# Recognition of a bacterial glutaredoxin by an antibody Fv

An active-site cysteine, followed by a proline and a tryptophan, was the landmark of the surface studied here. It belonged to a bacterial glutaredoxin, one of a family of small thiol-disulfide exchange proteins. All structures and binding outcomes described below are computational predictions from a model, not experimental measurements.

Target sequence: MNHIEIYSTNQCPWCNRAKSLLQAKGLDYEEIDVSSDQARLVEMVERSGRRTVPQIFIDDIAIGGFNELSKLDLSEIKAKKSANDTHY

Starting Fv: VH: EVQLVESGGGLVQPGGSLRLSCAASGFTLSYNAIHWVRQAPGKGLEWVASIATSAGSTSYADSVKGRFTISADTSKNTAYLQMNSLRAEDTAVYYCARPNVDDDEIILQSIGALGYWGQGTLVTVSS VL: DIQMTQSPSSLSASVGDRVTITCRASQSISRWLAWYQQKPGKAPKLLIYSVDNLQSGVPSRFSGSRSGTDFTLTISSLQPEDFATYYCQQDDSNPNTFGQGTKVEIK

Predicted complex (target, then binder):
């Protein structure tokens, strides 16, 4: 059970490559576009410590950018869509 | 290997102009930023200007606004500092520098800690 | 503009000494503080970024810390190659600003 987030902009070749890699593996992800959303840009910086895109998170763990993602064994990763919440 | 090489320094009279070049190799300017930092003889470091080409942003120190213009030619992988209306206090070694970002990252702002520096080029403004 | 006040302006130390250099920002800069080393005739070299992250290739005897708007560079055991001038820089916002520098000299 995994939640994948990508911070991106509209014109970012490395963001596109990261999204394509995840799509080729059948993995869903949430894309967070920071090009016109200052609050999401601030959020990205706070979580990653970086002021660049892409910034990729798997289960709230900072992966980094495309190079780091491409080195992971993504066959062990499952899309977050299957996750169930527990409430009390 | 990331390298930055400055050129275009020299002796110029007050009121004159010079254009400095910062030739970049080992990375692509299109997704990065270049900063100019100067150091007057025997003095500390002074930030001058920066450009981030993908963000389309430029910034200048107050001491140079209206006189200096930073630009980039991504087809030549080179940044420039056009210096006009030069004054004696502009005498310094001028360094170009680049943020410490990875080659798969896109700079969103023309700010950042400067991980890569050229060797500098001397500008002397003297009558 | 954000002023960076660095102290001391110079110090004398022996090999093996613990050296501490401080830098104070005139306003909050969050964690966006870097430290540089410069030797005569050479370009500055980035040591530490974002307060406490060592740049690749920088020895572990260098460390950084923050308390509010006060920032500290520490060299735990000074080596012969560490005699140089050190600068802090805020990179929170433009215009970027450097401290005035601290010259570390051989006692």

Numbering runs sequentially along each chain, without an antibody numbering scheme. Binder residues are marked heavy-chain or light-chain, and unmarked residues are the target's.

In the starting model, CDR-H3 made most of the contacts, reaching Cys12 and Trp14, the stretch from Arg50 to Gln55, and the region around Asn67. The light chain met Val45 and Arg51. A script chose the replacements, and each step was compared with the running best, initially the starting Fv.

## Step 1. Heavy-chain E105W and I111R

Heavy-chain E105W and I111R, both in CDR-H3, were strongly disfavored by the calculation and were dropped. Heavy-chain Glu105 had formed a salt bridge with Arg50 and hydrogen bonds with Thr52 and Gln55, while heavy-chain Ile111 lay against Arg51. The variant could not be placed reliably on the target. A bulky ring in a polar site or a positive charge beside Arg51 might have been responsible.

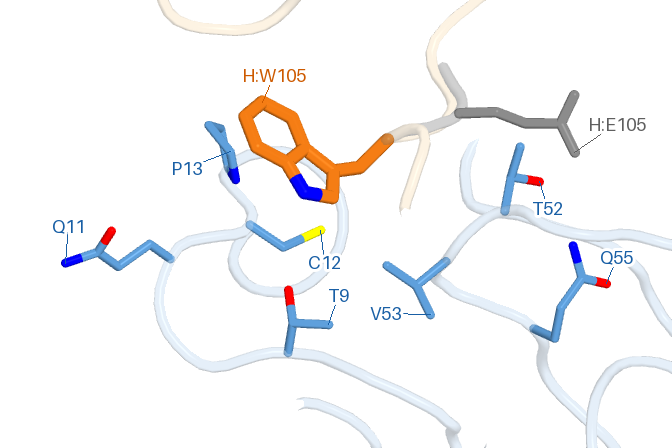
Heavy-chain E105W near Thr52, Val53 and Gln55, with the old side chain gray, the new one orange and target residues blue. Here and below, any dashes link polar atoms that lie close in one sampled model; only those that persist from model to model count as bonds in the text.

## Step 2. Light-chain R31S and D92S

Light-chain R31S in CDR-L1 and D92S in CDR-L3 left the calculation essentially indifferent, and neither was kept. Light-chain position 31 had no persistent contact with either side chain, and light-chain position 92 only grazed Arg51. Heavy-chain Leu108 lost touch with Thr52 at no evident cost.

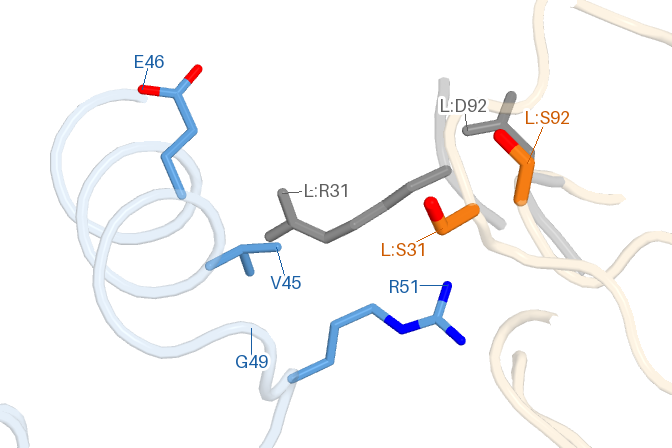
Light-chain R31S and D92S with Val45, Glu46, Gly49 and Arg51.

## Step 3. Heavy-chain L108V

The calculation strongly favored heavy-chain L108V, which became the running best. Leucine at this CDR-H3 position had rested on Thr52 and Val53. Valine met Leu41, Arg51 and Val53 and made a backbone-to-backbone hydrogen bond with Arg51. Heavy-chain Gln109 gained contact with Leu41 and a hydrogen bond to Arg51, and heavy-chain Tyr31 reached Trp14. The shorter side chain probably let the loop settle closer.

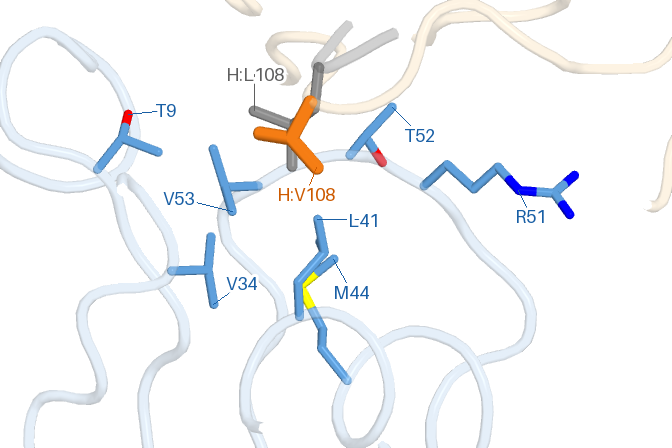
Heavy-chain L108V among Leu41, Met44, Arg51, Thr52 and Val53.

## Step 4. Heavy-chain Q109G

Heavy-chain Q109G was heavily disfavored and was discarded. The CDR-H3 glutamine had lain against Leu41 and Arg51 and hydrogen-bonded to the latter, whereas glycine held no lasting contact. Heavy-chain Tyr31 and Ile106 also lost Trp14. Despite new contacts elsewhere, the glutamine appeared to be needed to seat the loop.

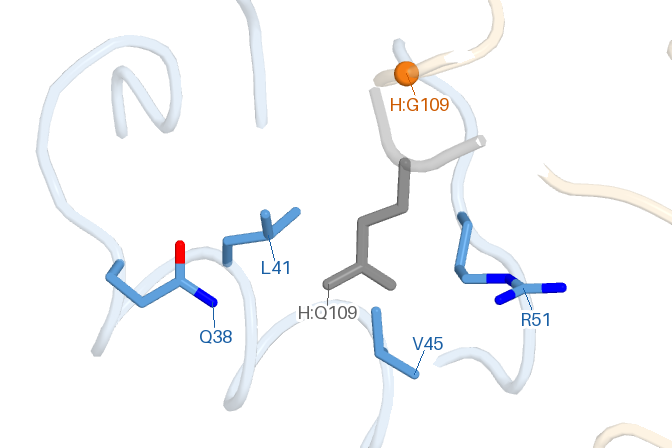
Heavy-chain Q109G beside Gln38, Leu41, Val45 and Arg51.

## Step 5. Heavy-chain I106W

The calculation disfavored heavy-chain I106W, so isoleucine stayed. This CDR-H3 residue had fitted against Cys12 and Trp14 while its backbone bonded to that of Val53. Tryptophan kept that bond and spread over Gln11, Cys12, Pro13 and Val53, but lost Trp14. Heavy-chain Gln109 also gave up its hydrogen bond to Arg51, suggesting that the large ring shifted the loop.

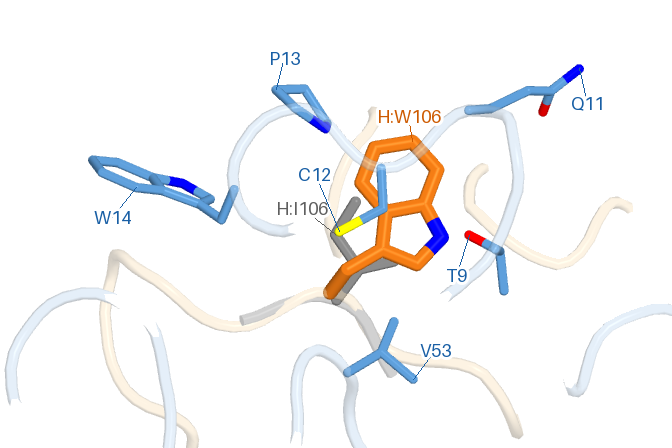
Heavy-chain I106W with Gln11, Cys12, Pro13, Trp14 and Val53.

## Step 6. Heavy-chain D104Y and I107S

The CDR-H3 pair of heavy-chain D104Y and I107S was disfavored and set aside. Heavy-chain Asp104 had touched Trp14 and hydrogen-bonded to Asn67, close to the like-charged Glu68. Tyrosine lay against Trp14, Phe66 and Asn67 without those bonds, and heavy-chain Glu105 now neighbored Glu68. Heavy-chain position 107 only brushed Arg51 and Thr52 in either form. The ring may have crowded the loop, though its effect was not isolated.

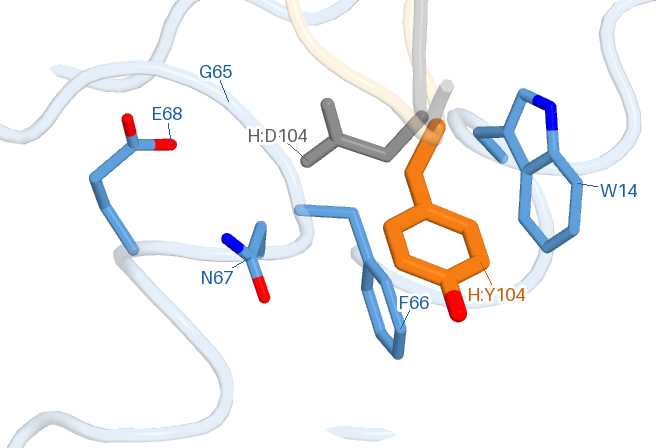
Heavy-chain D104Y near Trp14, Phe66, Asn67 and Glu68.

## Step 7. Heavy-chain I106S and V108L

Combining heavy-chain I106S and V108L was strongly disfavored, and the running best stood. No dependable model of the complex emerged. Serine removed the hydrophobic side chain that had met Cys12 and Trp14, while leucine reversed the replacement of step 3. Both could have loosened the hold of CDR-H3.

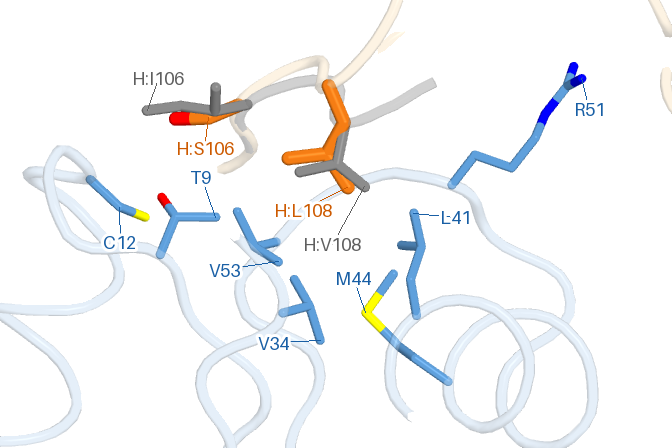
Heavy-chain I106S and V108L with Cys12, Leu41, Arg51 and Val53.

## Step 8. Heavy-chain S54H and A55M

Heavy-chain S54H and A55M were favored by the calculation and entered the running best together. Neither small CDR-H2 residue had engaged the target consistently. Histidine lay against Thr9 and hydrogen-bonded to it and to the Asn10 backbone, while methionine reached Ser35. Heavy-chain Val101 lost Thr52 and heavy-chain Val108 lost its packing against Arg51, but the new patch apparently more than compensated. The share of each replacement remained unknown.

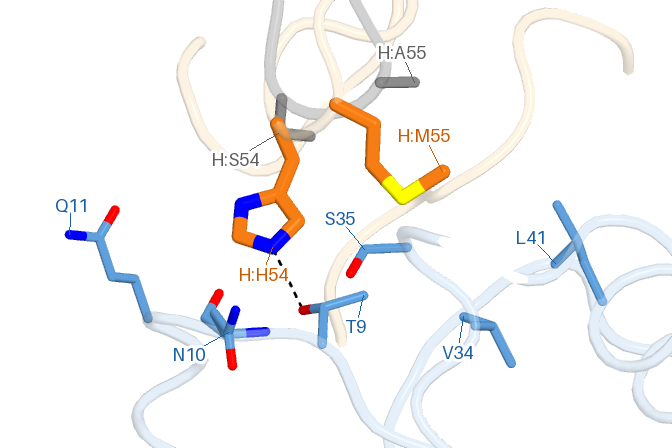
Heavy-chain S54H and A55M near Thr9, Asn10, Gln11 and Ser35.

## Step 9. Heavy-chain D102S and light-chain R31N

Heavy-chain D102S with light-chain R31N was neither favored nor disfavored, and was not retained. In CDR-H3, heavy-chain Asp102 had paired with Arg50 while sitting near Glu68. Serine gave up both the attraction and the repulsion, which may have roughly cancelled. Light-chain Arg31 had merely skimmed Val45, Ser48 and Gly49, and asparagine stayed clear.

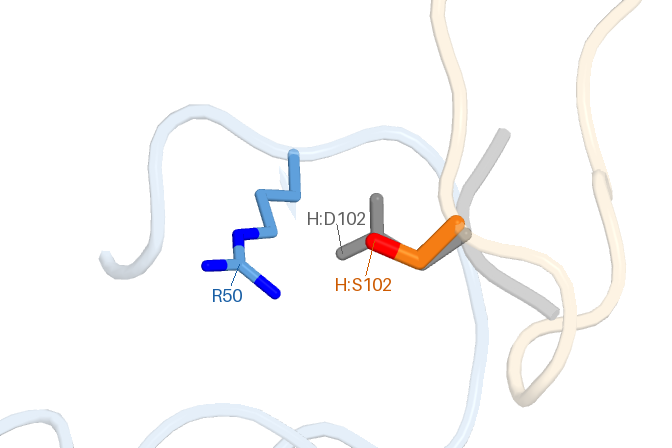
Heavy-chain D102S beside Arg50.

## Step 10. Heavy-chain I111L and G112T

The calculation strongly disfavored heavy-chain I111L with G112T, and both were dropped. Leucine preserved the isoleucine's contact with Arg51 and added a hydrogen bond through its backbone. Threonine, like glycine, hardly met Arg51. Light-chain Asp91 lost its salt bridge to that arginine, and heavy-chain Tyr31 lost Trp14. A branched residue in place of glycine might have strained CDR-H3.

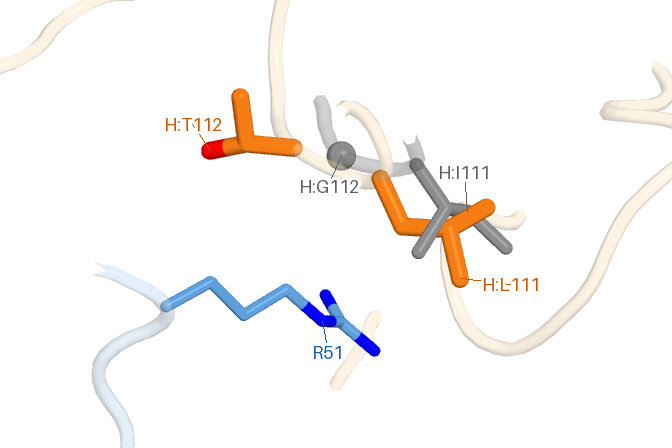
Heavy-chain I111L and G112T beside Arg51.

## Step 11. Heavy-chain Q109Y

Heavy-chain Q109Y was sharply disfavored, leaving glutamine in place. Tyrosine still met Leu41 and Arg51, added Val45 and hydrogen-bonded to Gln38, but it lacked the hydrogen bond to Arg51. Glycine had lacked it too, suggesting that this bond, or the glutamine's particular fit, mattered more than the area covered.

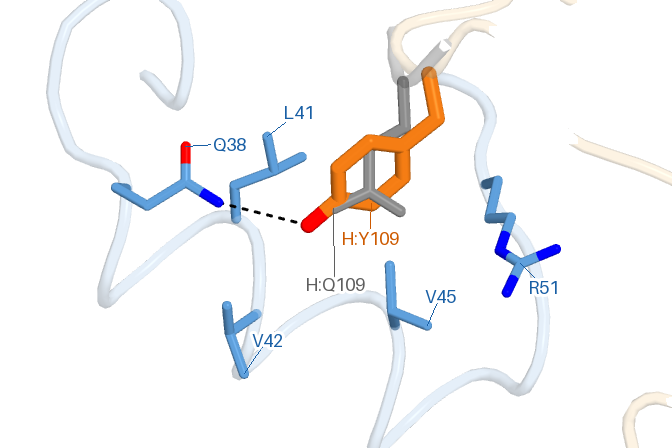
Heavy-chain Q109Y with Gln38, Leu41, Val45 and Arg51.

## Step 12. Heavy-chain I111L

On its own, heavy-chain I111L made no appreciable difference to the calculation and was not kept. Leucine lay against Arg51 as isoleucine had, and heavy-chain Ile107 gained contact with Arg51 and Thr52. The light-chain Asp91 salt bridge vanished again, this time without a penalty. The setback in step 10 therefore pointed to heavy-chain G112T, alone or in combination.

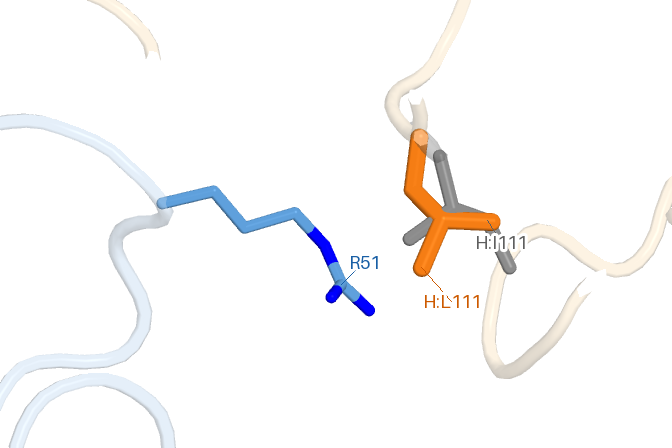
Heavy-chain I111L next to Arg51.

## Step 13. Heavy-chain D104G and light-chain D92Y

The calculation favored heavy-chain D104G with light-chain D92Y, and the pair was carried forward. Glycine traded the aspartate's contacts with Trp14 and Asn67 for a backbone-to-backbone hydrogen bond with Phe66, and removed a negative charge near Glu68. Heavy-chain Glu105 now touched Gly65 but also lay close to Glu68. Light-chain Tyr92 bonded to Arg51 through its backbone, while the light-chain Asp91 salt bridge was lost. Closer backbone approach may have helped, but the effects of the two replacements could not be separated.

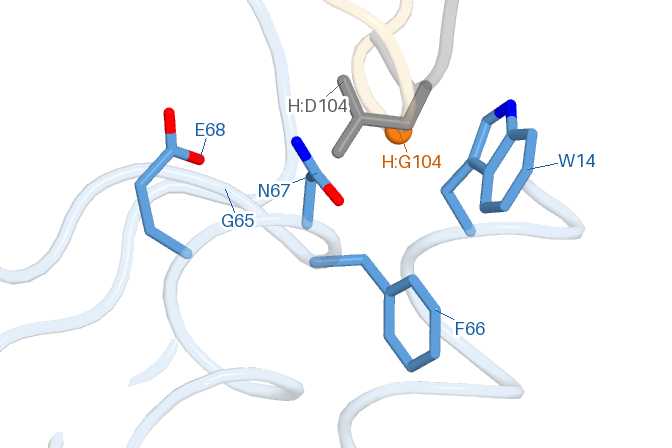
Heavy-chain D104G near Trp14, Gly65, Phe66, Asn67 and Glu68.

## Step 14. Heavy-chain D103S and G104V

Heavy-chain D103S and G104V were disfavored, and neither was adopted. Heavy-chain position 103 remained marginal, grazing Trp14 instead of Asn67. Valine rested against Trp14 and Asn67 but forfeited the backbone bond to Phe66, and heavy-chain Asp102 lost its salt bridge with Arg50. As in step 6, added bulk at heavy-chain position 104 may have held the loop away, although a second replacement again clouded the inference.

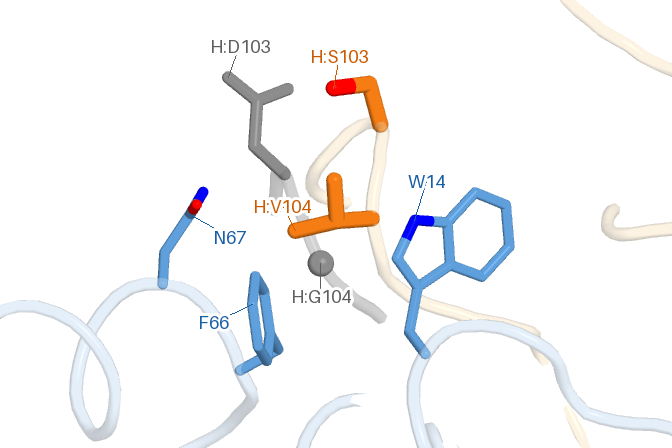
Heavy-chain D103S and G104V with Trp14, Phe66 and Asn67.

## Step 15. Heavy-chain D102Q

The calculation was neutral toward heavy-chain D102Q, so aspartate remained. Glutamine exchanged the salt bridge with Arg50 for a hydrogen bond and removed the like-charge pairing with Glu68. Together with step 9, this suggested that a charge here brought little net benefit.

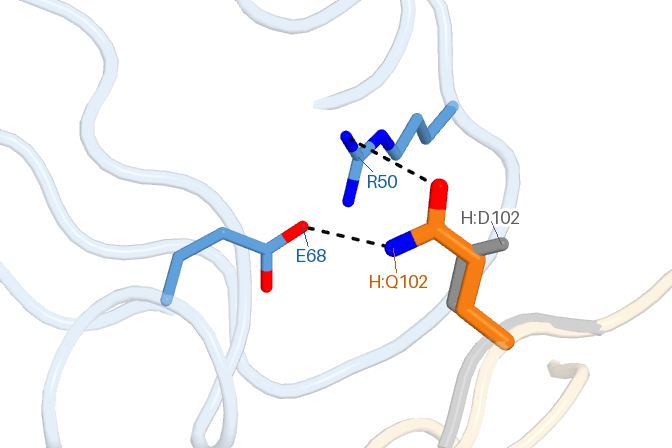
Heavy-chain D102Q with Arg50 and Glu68.

## Step 16. Heavy-chain E105Q

Heavy-chain E105Q was favored by the calculation and became the running best. Glutamate had bridged to Arg50 and bonded to Thr52 and the Gly65 backbone, but lay near Glu68. Glutamine hydrogen-bonded to Thr52, Gln55 and the Pro54 backbone, and nestled against Thr52 and Pro54. Heavy-chain Asp102 was also no longer close to Glu68. Reduced repulsion and an amide able to donate hydrogen bonds probably outweighed the lost salt bridge.

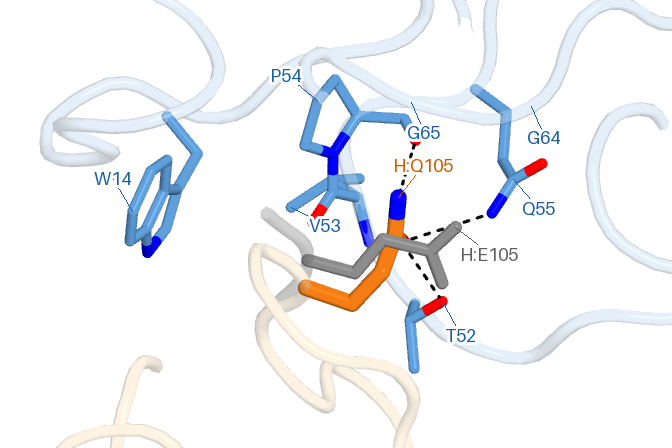
Heavy-chain E105Q among Thr52, Pro54, Gln55 and Gly65.

## Step 17. Heavy-chain I106K and light-chain Y92D

Heavy-chain I106K with light-chain Y92D was strongly disfavored and was discarded. Lysine kept the backbone bond to Val53 but left Cys12 and Trp14, bonding instead to Thr9 and the backbones of Asn10 and Gln11. Heavy-chain His54 lost Thr9 and heavy-chain Met55 lost Ser35, as though lysine had displaced CDR-H2. Light-chain position 92 lost its backbone bond to Arg51, although the light-chain Asp91 salt bridge returned. Either replacement could have contributed.

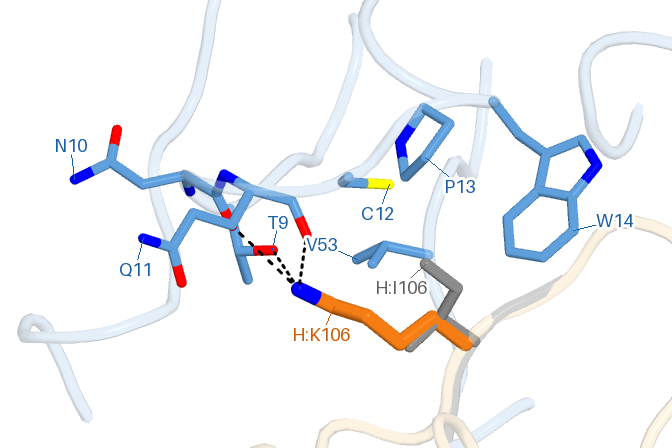
Heavy-chain I106K near Thr9, Asn10, Gln11, Cys12, Trp14 and Val53.

## Step 18. Heavy-chain I106V and light-chain N94S

The calculation disfavored heavy-chain I106V with light-chain N94S, and the running best was unchanged. Valine retained the contacts with Cys12, Trp14 and Val53, and light-chain position 94 in CDR-L3 had no persistent contact either way. Heavy-chain Gln105 slipped from Pro54 and heavy-chain Gln109 from Leu41. A looser fit was possible, but the contacts did not clearly explain the result.

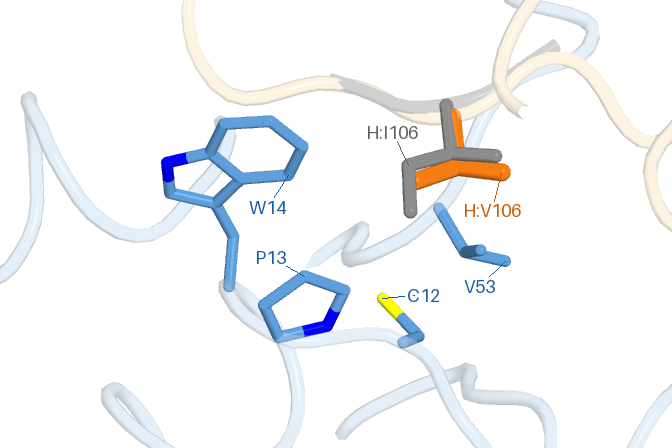
Heavy-chain I106V with Cys12, Pro13, Trp14 and Val53.

## The resulting design

The best design overall was that of step 16, carrying heavy-chain S54H, A55M, D104G, E105Q and L108V and light-chain D92Y. The calculation strongly favored it over the starting Fv and modelled its interface with confidence.

Final Fv: VH: EVQLVESGGGLVQPGGSLRLSCAASGFTLSYNAIHWVRQAPGKGLEWVASIATHMGSTSYADSVKGRFTISADTSKNTAYLQMNSLRAEDTAVYYCARPNVDDGQIIVQSIGALGYWGQGTLVTVSS VL: DIQMTQSPSSLSASVGDRVTITCRASQSISRWLAWYQQKPGKAPKLLIYSVDNLQSGVPSRFSGSRSGTDFTLTISSLQPEDFATYYCQQDYSNPNTFGQGTKVEIK

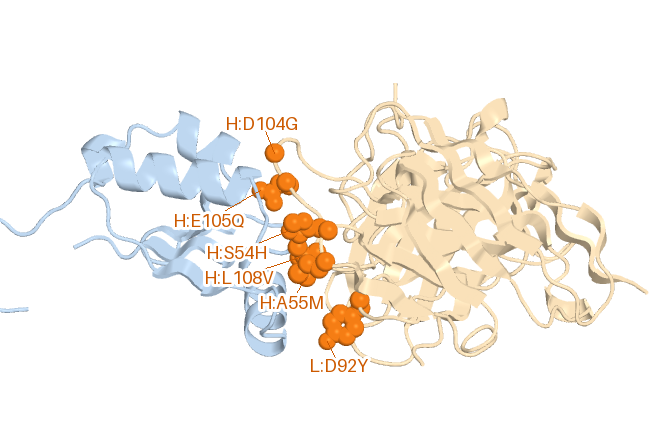
The whole final complex, with the target pale blue, the binder pale orange and side chains that differ from the start as orange spheres.

## What this target wants from a binder

The predictions favored a CDR-H3 lying close along the target backbone from Arg51 to Val53. At heavy-chain position 106 they preferred isoleucine against Cys12 and Trp14, and at heavy-chain position 108, compact valine over leucine. Glutamine suited heavy-chain position 105, bonding to Thr52, Pro54 and Gln55, and heavy-chain position 109, meeting Leu41 and Arg51.

Arg51 was further surrounded by heavy-chain Ile111, for which leucine served about equally, by light-chain Trp32, and by the backbones of light-chain Asp91 and Tyr92. Heavy-chain His54 and Met55 were favored as a pair, extending the interface to Thr9 and Ser35. Heavy-chain Gly104 and light-chain Tyr92 were likewise favored together.

The predictions argued against large aromatic rings at heavy-chain positions 106 and 109, against stripping heavy-chain Gln109 of its side chain, and against negative charge at heavy-chain position 105, near Glu68. Less certainly, since the replacements came in pairs, they discouraged bulk at heavy-chain positions 104, 105 and 112 and polar residues at heavy-chain position 106. Salt bridges to Arg50 and Arg51 were often dispensable in the models, where close fit and well-placed hydrogen bonds appeared to count for more.